Side-chain recognition between a minibinder and a DUF2147 protein

The target is a DUF2147 domain-containing protein from Bergeyella zoohelcum.

Target sequence: MKKLVFGILATFISSVAFGQIEGKWKTIDDETKQAKSIVQIYKTNNGQYHGKIVQLLMKPENENCVKCKDDRKNKPLIGLEIIRGLSKKGDAFTGGTITNPKDGKSYKTELVREGDVLKVKAIVLGIAVKTQTWHRVR

Starting binder sequence: QELSEDEKEFVEGFKKSEEFKKMLAEGKEAKKKGNPFRYKEVRKMIRKFLEAVKDLLSPGEIRRIYRALLKAFEEALREAEQ

Computed backbone of the complex, before any changes:
Amino acid sequence: MKKLVFGILATFISSVAFGQIEGKWKTIDDETKQAKSIVQIYKTNNGQYHGKIVQLLMKPENENCVKCKDDRKNKPLIGLEIIRGLSKKGDAFTGGTITNPKDGKSYKTELVREGDVLKVKAIVLGIAVKTQTWHRVR
Amino acid sequence: QELSEDEKEFVEGFKKSEEFKKMLAEGKEAKKKGNPFRYKEVRKMIRKFLEAVKDLLSPGEIRRIYRALLKAFEEALREAEQ
């Protein structure tokens, strides 16, 4: 038992499951505070992270993204990639976009995991203008 | 008129922006010369940014953030006077 070298430095980051955003997350509608959808975040072959709607928990106005303006126009909400192109940067995932399928608008986004919570930020000119809280699904 | 945590983060992020820093530097310079600072330009800067992000915010959030940003500027200018 001697010569055992422990890593003695316990540096705590606010997130206990830091660095791991892959998996399913329950999204919350800002106005109703009800669960809106389940989004699956996944890593692609180029090492970037994307996210797609895999389940709807509220009835949508349209089942397709009628307001989307790119290759997602009129695609079904189920399977729609609402998060694209994130890269890990320290404790955060940045460099990508989030799209609101209701209005088809996209924003730069930053994701930070804090345990079973994922903070999802809309970034405009380097400022976090709006943050949503998504909850881990098993 | 309590700000949510999101609104607080917005305000703190805006205070670090280059545009806010530039306006604060202009305010300091005007005061050193005995000139009245023109808050009209600060209000215009804030309104322009809030207009650009209005689709992310409710009207109530816009009003609270607007007032908080003006107050933050006034406080920063007063404190920088020594």

All structures and binding effects described here are computed predictions, and none is an experimental result.

The first candidate changes the binder's Gly13 to Met, Leu56 to Ile and Glu61 to Asp. In the starting design, which serves as the parent sequence, Gly13 grazes target Ile127, Leu56 packs against target Tyr107, Ala122 and Val129, and Glu61 forms a salt bridge with target Lys130. Computed binding goes down sharply, and no reliable complex emerges. Added bulk at 13, branching near the backbone at 56 and a shorter reach at 61 could each be responsible.

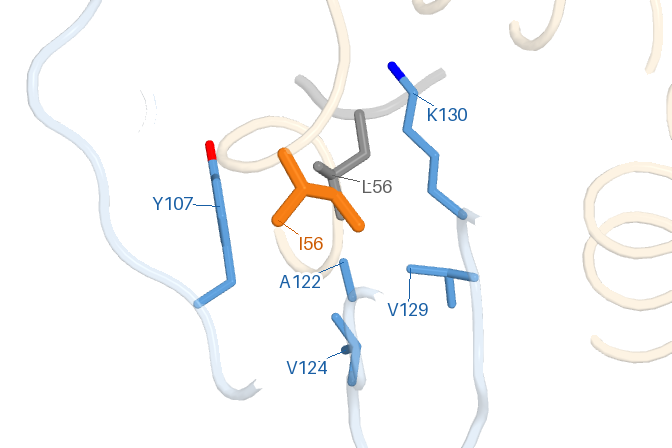
Leu56 to Ile near target Tyr107, Ala122 and Val129, with the old side chain gray, the new one orange and target residues blue. Throughout, dashed lines are the polar contacts of just the one model drawn; a bond that most other predictions lack is treated as absent in the text.

The next candidate mutates Phe14 to Lys and Leu57 to Phe. Phe14, in the binder's first helix, rests on target Ile127, and Leu57, in a loop, on target Val129. The pair is predicted to impair binding severely. The binder finds no dependable placement, perhaps because a charged lysine is a poor partner for isoleucine or because the ring crowds the loop.

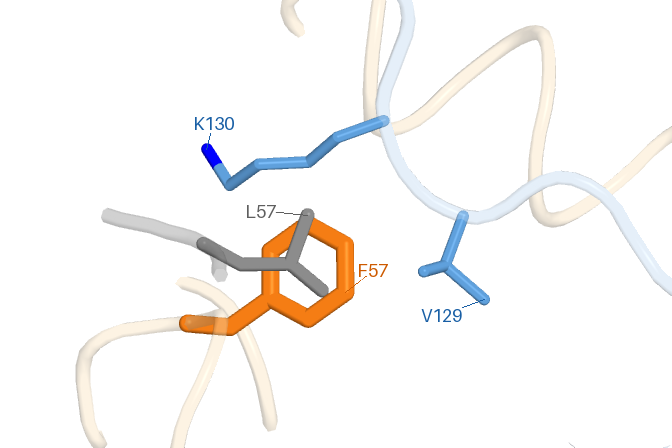
Leu57 to Phe beside target Val129 and Lys130.

Leu56 to Met and Glu61 to Gln alter the third-helix leucine on target Tyr107, Ala122 and Val129 and the fourth-helix acid paired with target Lys130. This candidate ranks worse. Methionine gains packing and a backbone hydrogen bond with Lys130 but leaves Ala122, Gln61 holds no lasting contact, and binder Leu57 slips off Val129. The new interactions apparently do not repay the lost charge pair and packing.

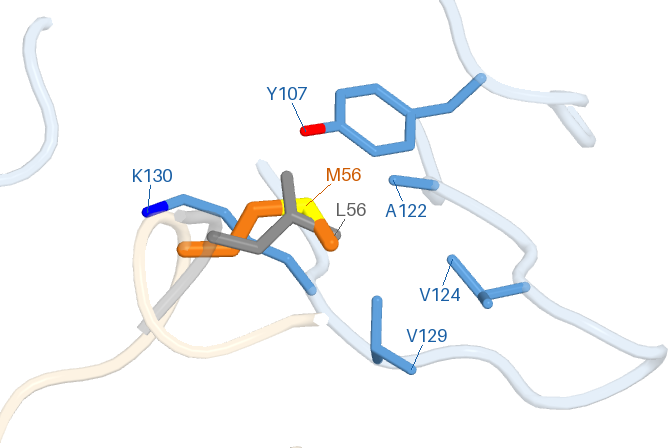
Leu56 to Met among target Tyr107, Ala122, Val129 and Lys130.

Phe10 to Ile and Leu57 to Ala shrink two binder residues that touch target Val129, with Phe10 also covering target Ile127. Computed binding falls a long way. Ile10 reaches only Val129, and Ala57 makes no stable contact. Binder Phe49 also loses target Val124 and Leu125, and binder Leu56 loses target Ala122, which suggests that these nonpolar side chains hold one another in place.

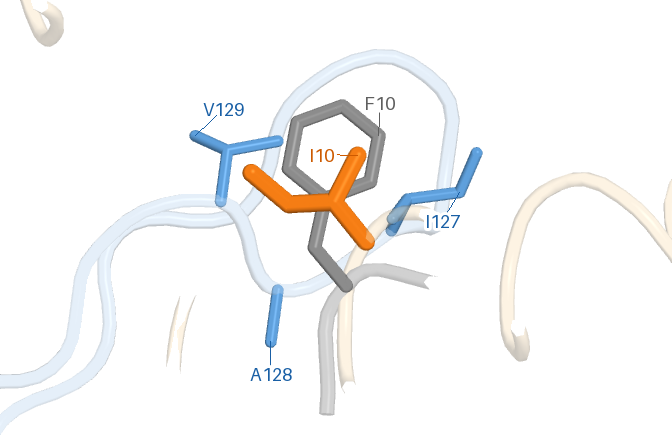
Phe10 to Ile next to target Ile127, Ala128 and Val129.

Another candidate combines Glu9 to Gln, Phe10 to Ile and Leu56 to Arg. Glu9 packs against target Lys121 and Ala128 and forms a salt bridge with the lysine, while Phe10 and Leu56 both meet target Val129. It ranks far worse, with no trustworthy bound structure. Removing a charge pair while placing arginine against a largely nonpolar surface is a plausible cause.

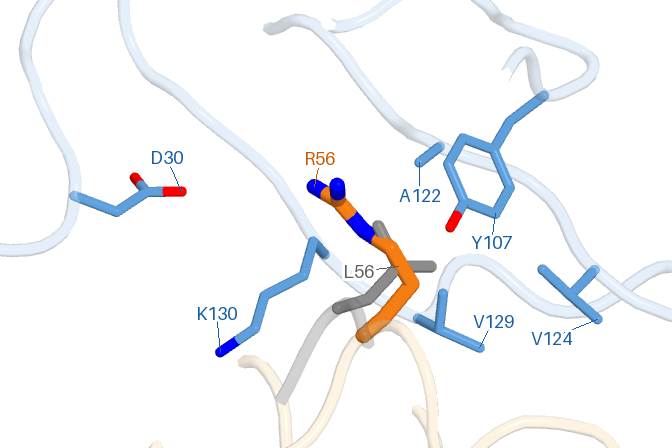
Leu56 to Arg near target Asp30, Tyr107, Ala122 and Val129.

Phe49 to Asn is paired with Leu57 to Asn. From the binder's third helix, Phe49 spans target Val124, Leu125, Ile127 and Val129, the last of which Leu57 also touches. These mutations are predicted to impair binding greatly, and the complex is left undefined. Small polar amides probably cannot shield this hydrophobic strip from water as the original residues do.

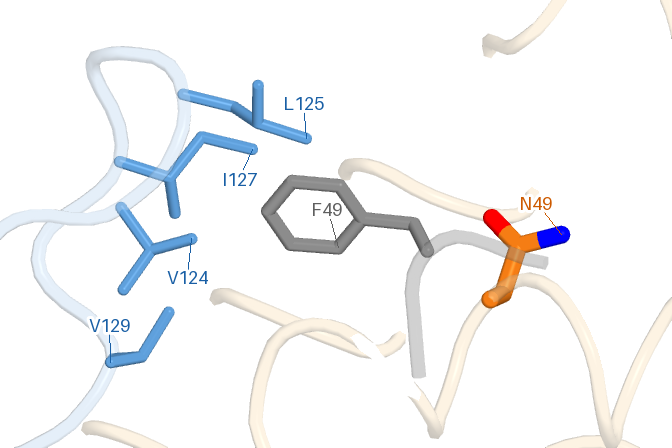
Phe49 to Asn facing target Val124, Leu125, Ile127 and Val129.

The same strip is involved in Phe49 to Gly, Val53 to Trp and Glu61 to Trp. Val53 sits a helical turn from Phe49, against target Val124 and Val129, and Glu61 pairs with target Lys130. Computed binding drops steeply, and no convincing arrangement is found. Glycine removes the ring and tends to weaken helices, and a tryptophan one turn away may be unable to fill the vacancy.

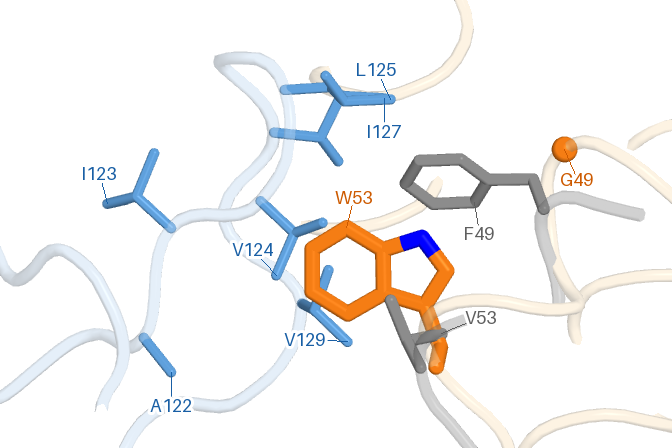
Val53 to Trp and Phe49 to Gly, laid onto the parent's pose near target Val124, Leu125, Ile127 and Val129.

Asp6 to Glu and Asp55 to Phe change two binder acids. Asp6 lies against target Thr131, and Asp55 packs and forms a salt bridge with target Lys105. The candidate ranks much worse. Glu6 keeps Thr131 and adds a salt bridge to target Lys130, while Phe55 touches Lys105 without a complementary charge. Binder Leu56 and Leu57 lose target Ala122 and Val129, respectively, so the new ion pair seems to be outweighed by disruption around position 55.

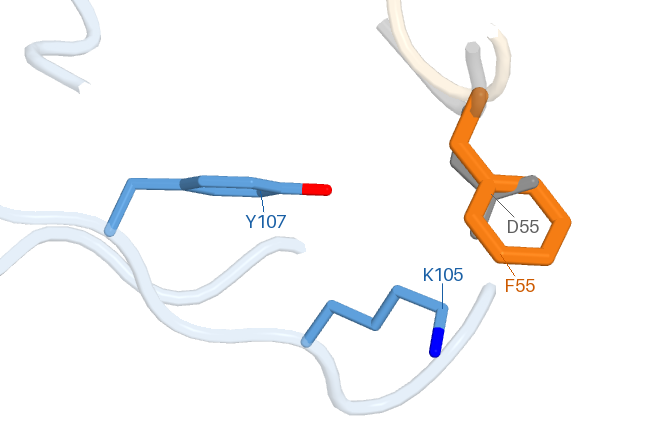
Asp55 to Phe beside target Lys105 and Tyr107.

Phe37 to Gln affects a binder residue with no regular target contact, and the accompanying Leu56 to Phe affects the one on target Tyr107, Ala122 and Val129. Computed binding goes down. Phe56 retains those partners and adds target Lys130, and binder Ser17 reaches target Ile127, but Leu57 loses Val129. The ring may displace its neighbor, or Phe37 may matter to the binder's own fold.

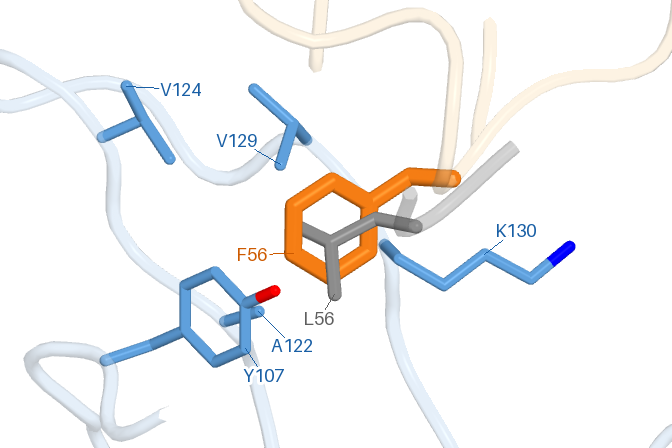
Leu56 to Phe among target Tyr107, Ala122, Val129 and Lys130.

The following candidate carries Asp6 to Glu, Glu9 to Ser and Phe49 to Lys. In the parent sequence these positions meet, in order, target Thr131, target Lys121 and Ala128, and the hydrophobic strip. The combination is predicted to impair binding heavily and yields no credible complex. Serine cannot form the salt bridge to Lys121, and burying a lysine against the strip is likely to be costly.

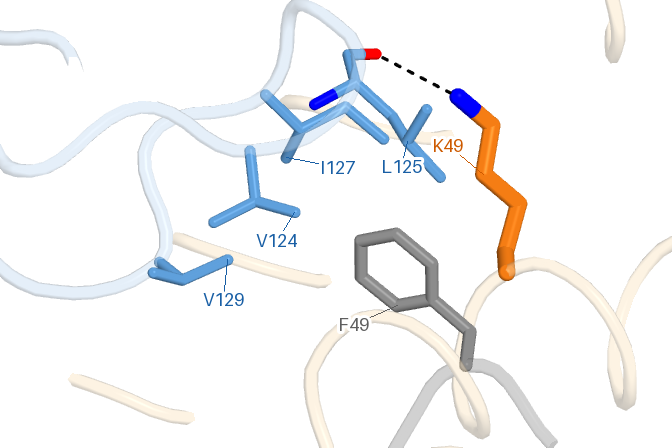
Phe49 to Lys facing target Val124, Leu125, Ile127 and Val129.

Asp6 to Ser comes next, with Ala52 to Leu. Asp6 touches target Thr131, whereas Ala52, in the binder's third helix, has no lasting target contact. Computed binding goes up. Ser6 keeps the packing and hydrogen-bonds to the backbone of Thr131, binder Glu9 gains a hydrogen bond to the same threonine, and Leu52 reaches target Val124 and Leu125. A small hydroxyl seems to suit the backbone there, and leucine extends the nonpolar cover, though their shares cannot be separated. This candidate becomes the parent sequence.

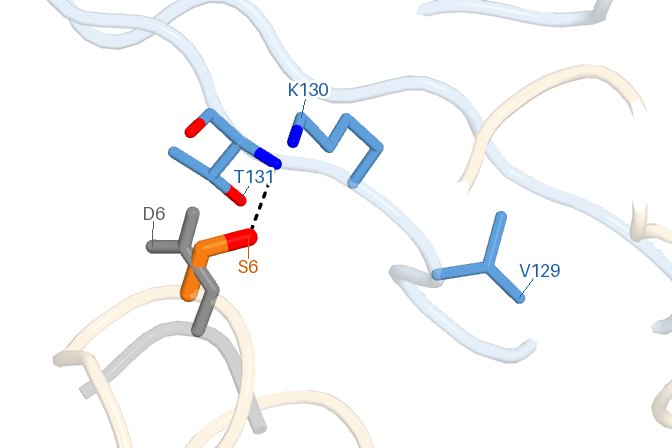
Asp6 to Ser near target Val129, Lys130 and Thr131.

On that background, Phe14 to Tyr, Glu19 to Leu and Lys48 to Ala are made together. Of the three, only Phe14 has a regular partner, target Ile127. The set is predicted to improve binding. Tyr14 stays on Ile127, Leu19 brushes it and binder Ser17 now packs against it, while Ala48 remains out of contact and Leu52 loses target Leu125. Fuller enclosure of Ile127 may explain the gain, but no single mutation can be credited. All three pass into the new parent sequence.

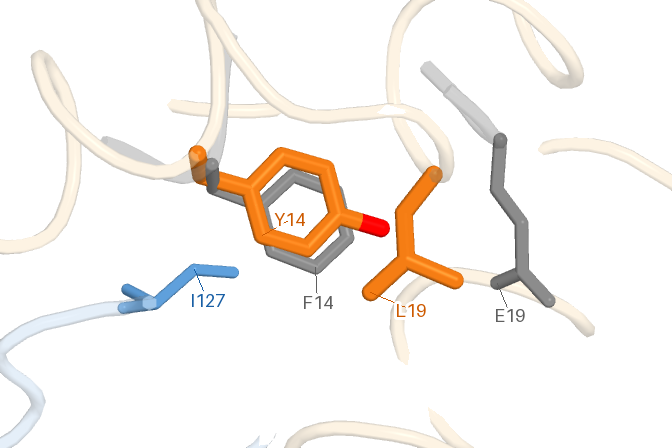
Phe14 to Tyr and Glu19 to Leu around target Ile127.

Leu19 to Tyr, Leu52 to Val and Glu61 to Trp replace binder residues that respectively skim target Ile127, pack against target Val124 and pair with target Lys130. This candidate ranks far worse than its parent. Tyr19 finds target Leu125, but Val52 scarcely reaches Val124, and binder Phe49 loses it. Trp61 only grazes target Val129 and Lys130. Exposing Val124 and giving up the salt bridge probably both contribute.

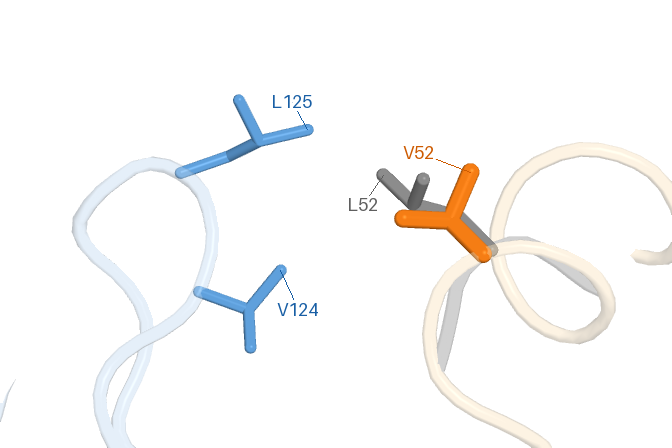
Leu52 to Val beside target Val124 and Leu125.

Phe49 to Leu and Glu61 to Lys change the ring on the hydrophobic strip and the acid beside target Lys130. Computed binding declines. Leu49 makes only glancing contact with target Leu125 and Ile127, and Lys61 has no stable partner. Binder Leu52 regains Leu125, and binder Leu56 trades target Val129 for packing and a backbone hydrogen bond with Lys130. Leucine seems too small to span the strip, and the reversed charge may repel Lys130.

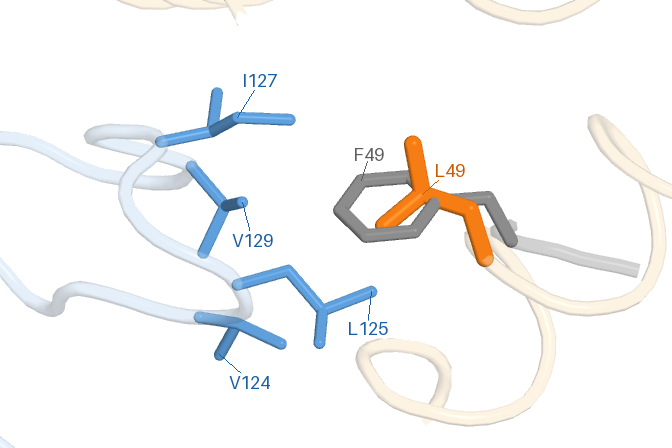
Phe49 to Leu facing target Val124, Leu125, Ile127 and Val129.

Phe49 to Tyr is combined with Asp55 to Ser. Phe49 covers the strip, and Asp55 pairs with target Lys105 while lying near the like charge of target Asp103. The mutations are predicted to impair binding. Tyr49 preserves the ring's packing and hydrogen-bonds to the backbone of target Val124, and Ser55 hydrogen-bonds to target Tyr107 but leaves Lys105. The lost salt bridge may outweigh these gains, although burying the tyrosine hydroxyl could also carry a cost.

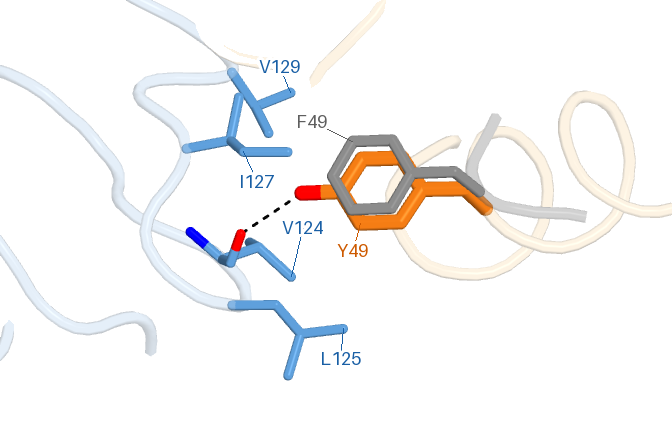
Phe49 to Tyr facing target Val124, Leu125, Ile127 and Val129.

Ser6 to Leu, Glu9 to Tyr and Phe10 to Tyr all fall in the binder's first helix. Ser6 and Glu9 hydrogen-bond to target Thr131, Glu9 also pairs with target Lys121, and Phe10 rests on target Ile127 and Val129. Computed binding goes down drastically, leaving no reliable structure. Larger side chains probably crowd this face while dismantling its polar contacts.

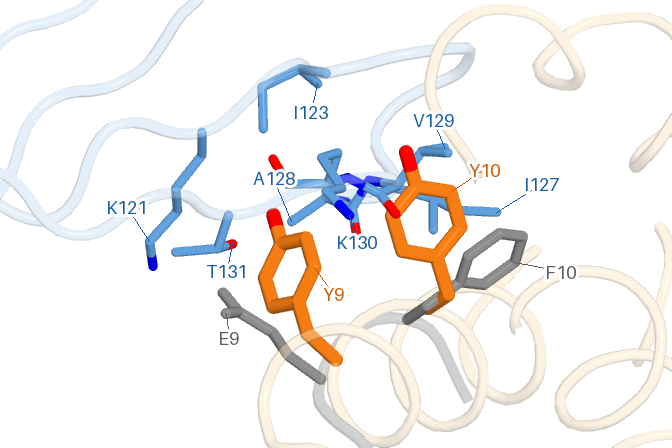
Glu9 to Tyr and Phe10 to Tyr, laid onto the parent's pose near target Lys121, Ile127, Val129 and Thr131.

Phe10 to Tyr also appears with Glu61 to Ala, altering the ring on target Ile127 and Val129 and the partner of target Lys130. The candidate ranks worse. Tyr10 touches only Val129, Ala61 has no persistent contact, and binder Leu52 loses target Val124. The hydroxyl may shift the ring off Ile127, but its effect is entangled with the missing salt bridge.

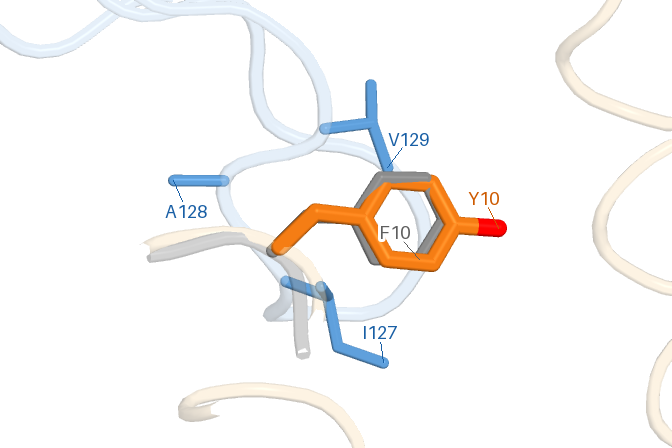
Phe10 to Tyr next to target Ile127, Ala128 and Val129.

A further candidate carries Phe10 to Ile, Val53 to Ala and Ser58 to Thr. Phe10 meets target Ile127 and Val129, Val53 meets target Val124 and Val129, and the loop residue Ser58 has no regular partner. Computed binding is lower. Ile10 again misses Ile127, Ala53 retains both valines, and Thr58 stays out of contact. Binder Leu52 and Leu56 pick up target Leu125 and Lys130, respectively, but Ser6 loses its hydrogen bond to target Thr131, and Glu9 loses its salt bridge and its packing on target Ala128. The smaller side chains may let the first helix shift.

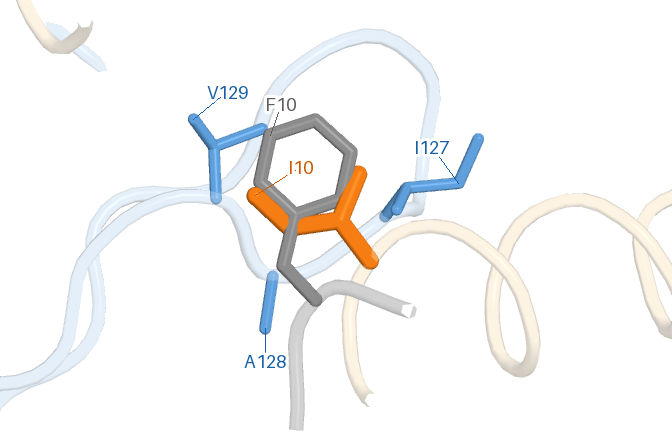
Phe10 to Ile next to target Ile127, Ala128 and Val129.

The best design overall carries Asp6 to Ser, Phe14 to Tyr, Glu19 to Leu, Lys48 to Ala and Ala52 to Leu. It ranks far better than the starting design, and its interface is predicted with confidence.

Final binder sequence: QELSESEKEFVEGYKKSELFKKMLAEGKEAKKKGNPFRYKEVRKMIRAFLELVKDLLSPGEIRRIYRALLKAFEEALREAEQ

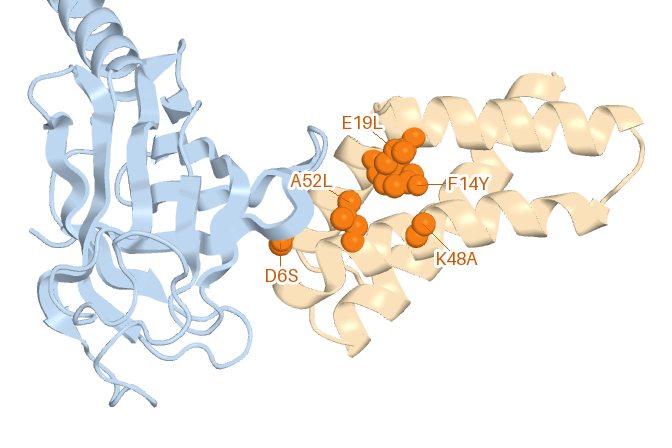
The whole final complex, with the target pale blue, the binder pale orange and the side chains that differ from the start as orange spheres.

The predictions favor a binder that closely covers target Val124, Leu125, Ile127 and Val129. Phenylalanines at binder positions 10 and 49 and the aliphatic Leu52, Val53, Leu56 and Leu57 carry this packing, while an aromatic ring at 14 and Ser17 help enclose Ile127. Around that core, the favored design has a small hydrogen-bonding residue at 6 for target Thr131, and the acids Glu9, Asp55 and Glu61 opposite target Lys121, Lys105 and Lys130.

Because mutations always come in groups, the preference at each position is an inference. Taken together, the predictions argue against shrinking the core residues, making them polar or charged, adding bulk at 53, 56 or 57, and giving up any of the three salt bridges. They favor new contacts at the rim that leave the core packing and charge pairs intact.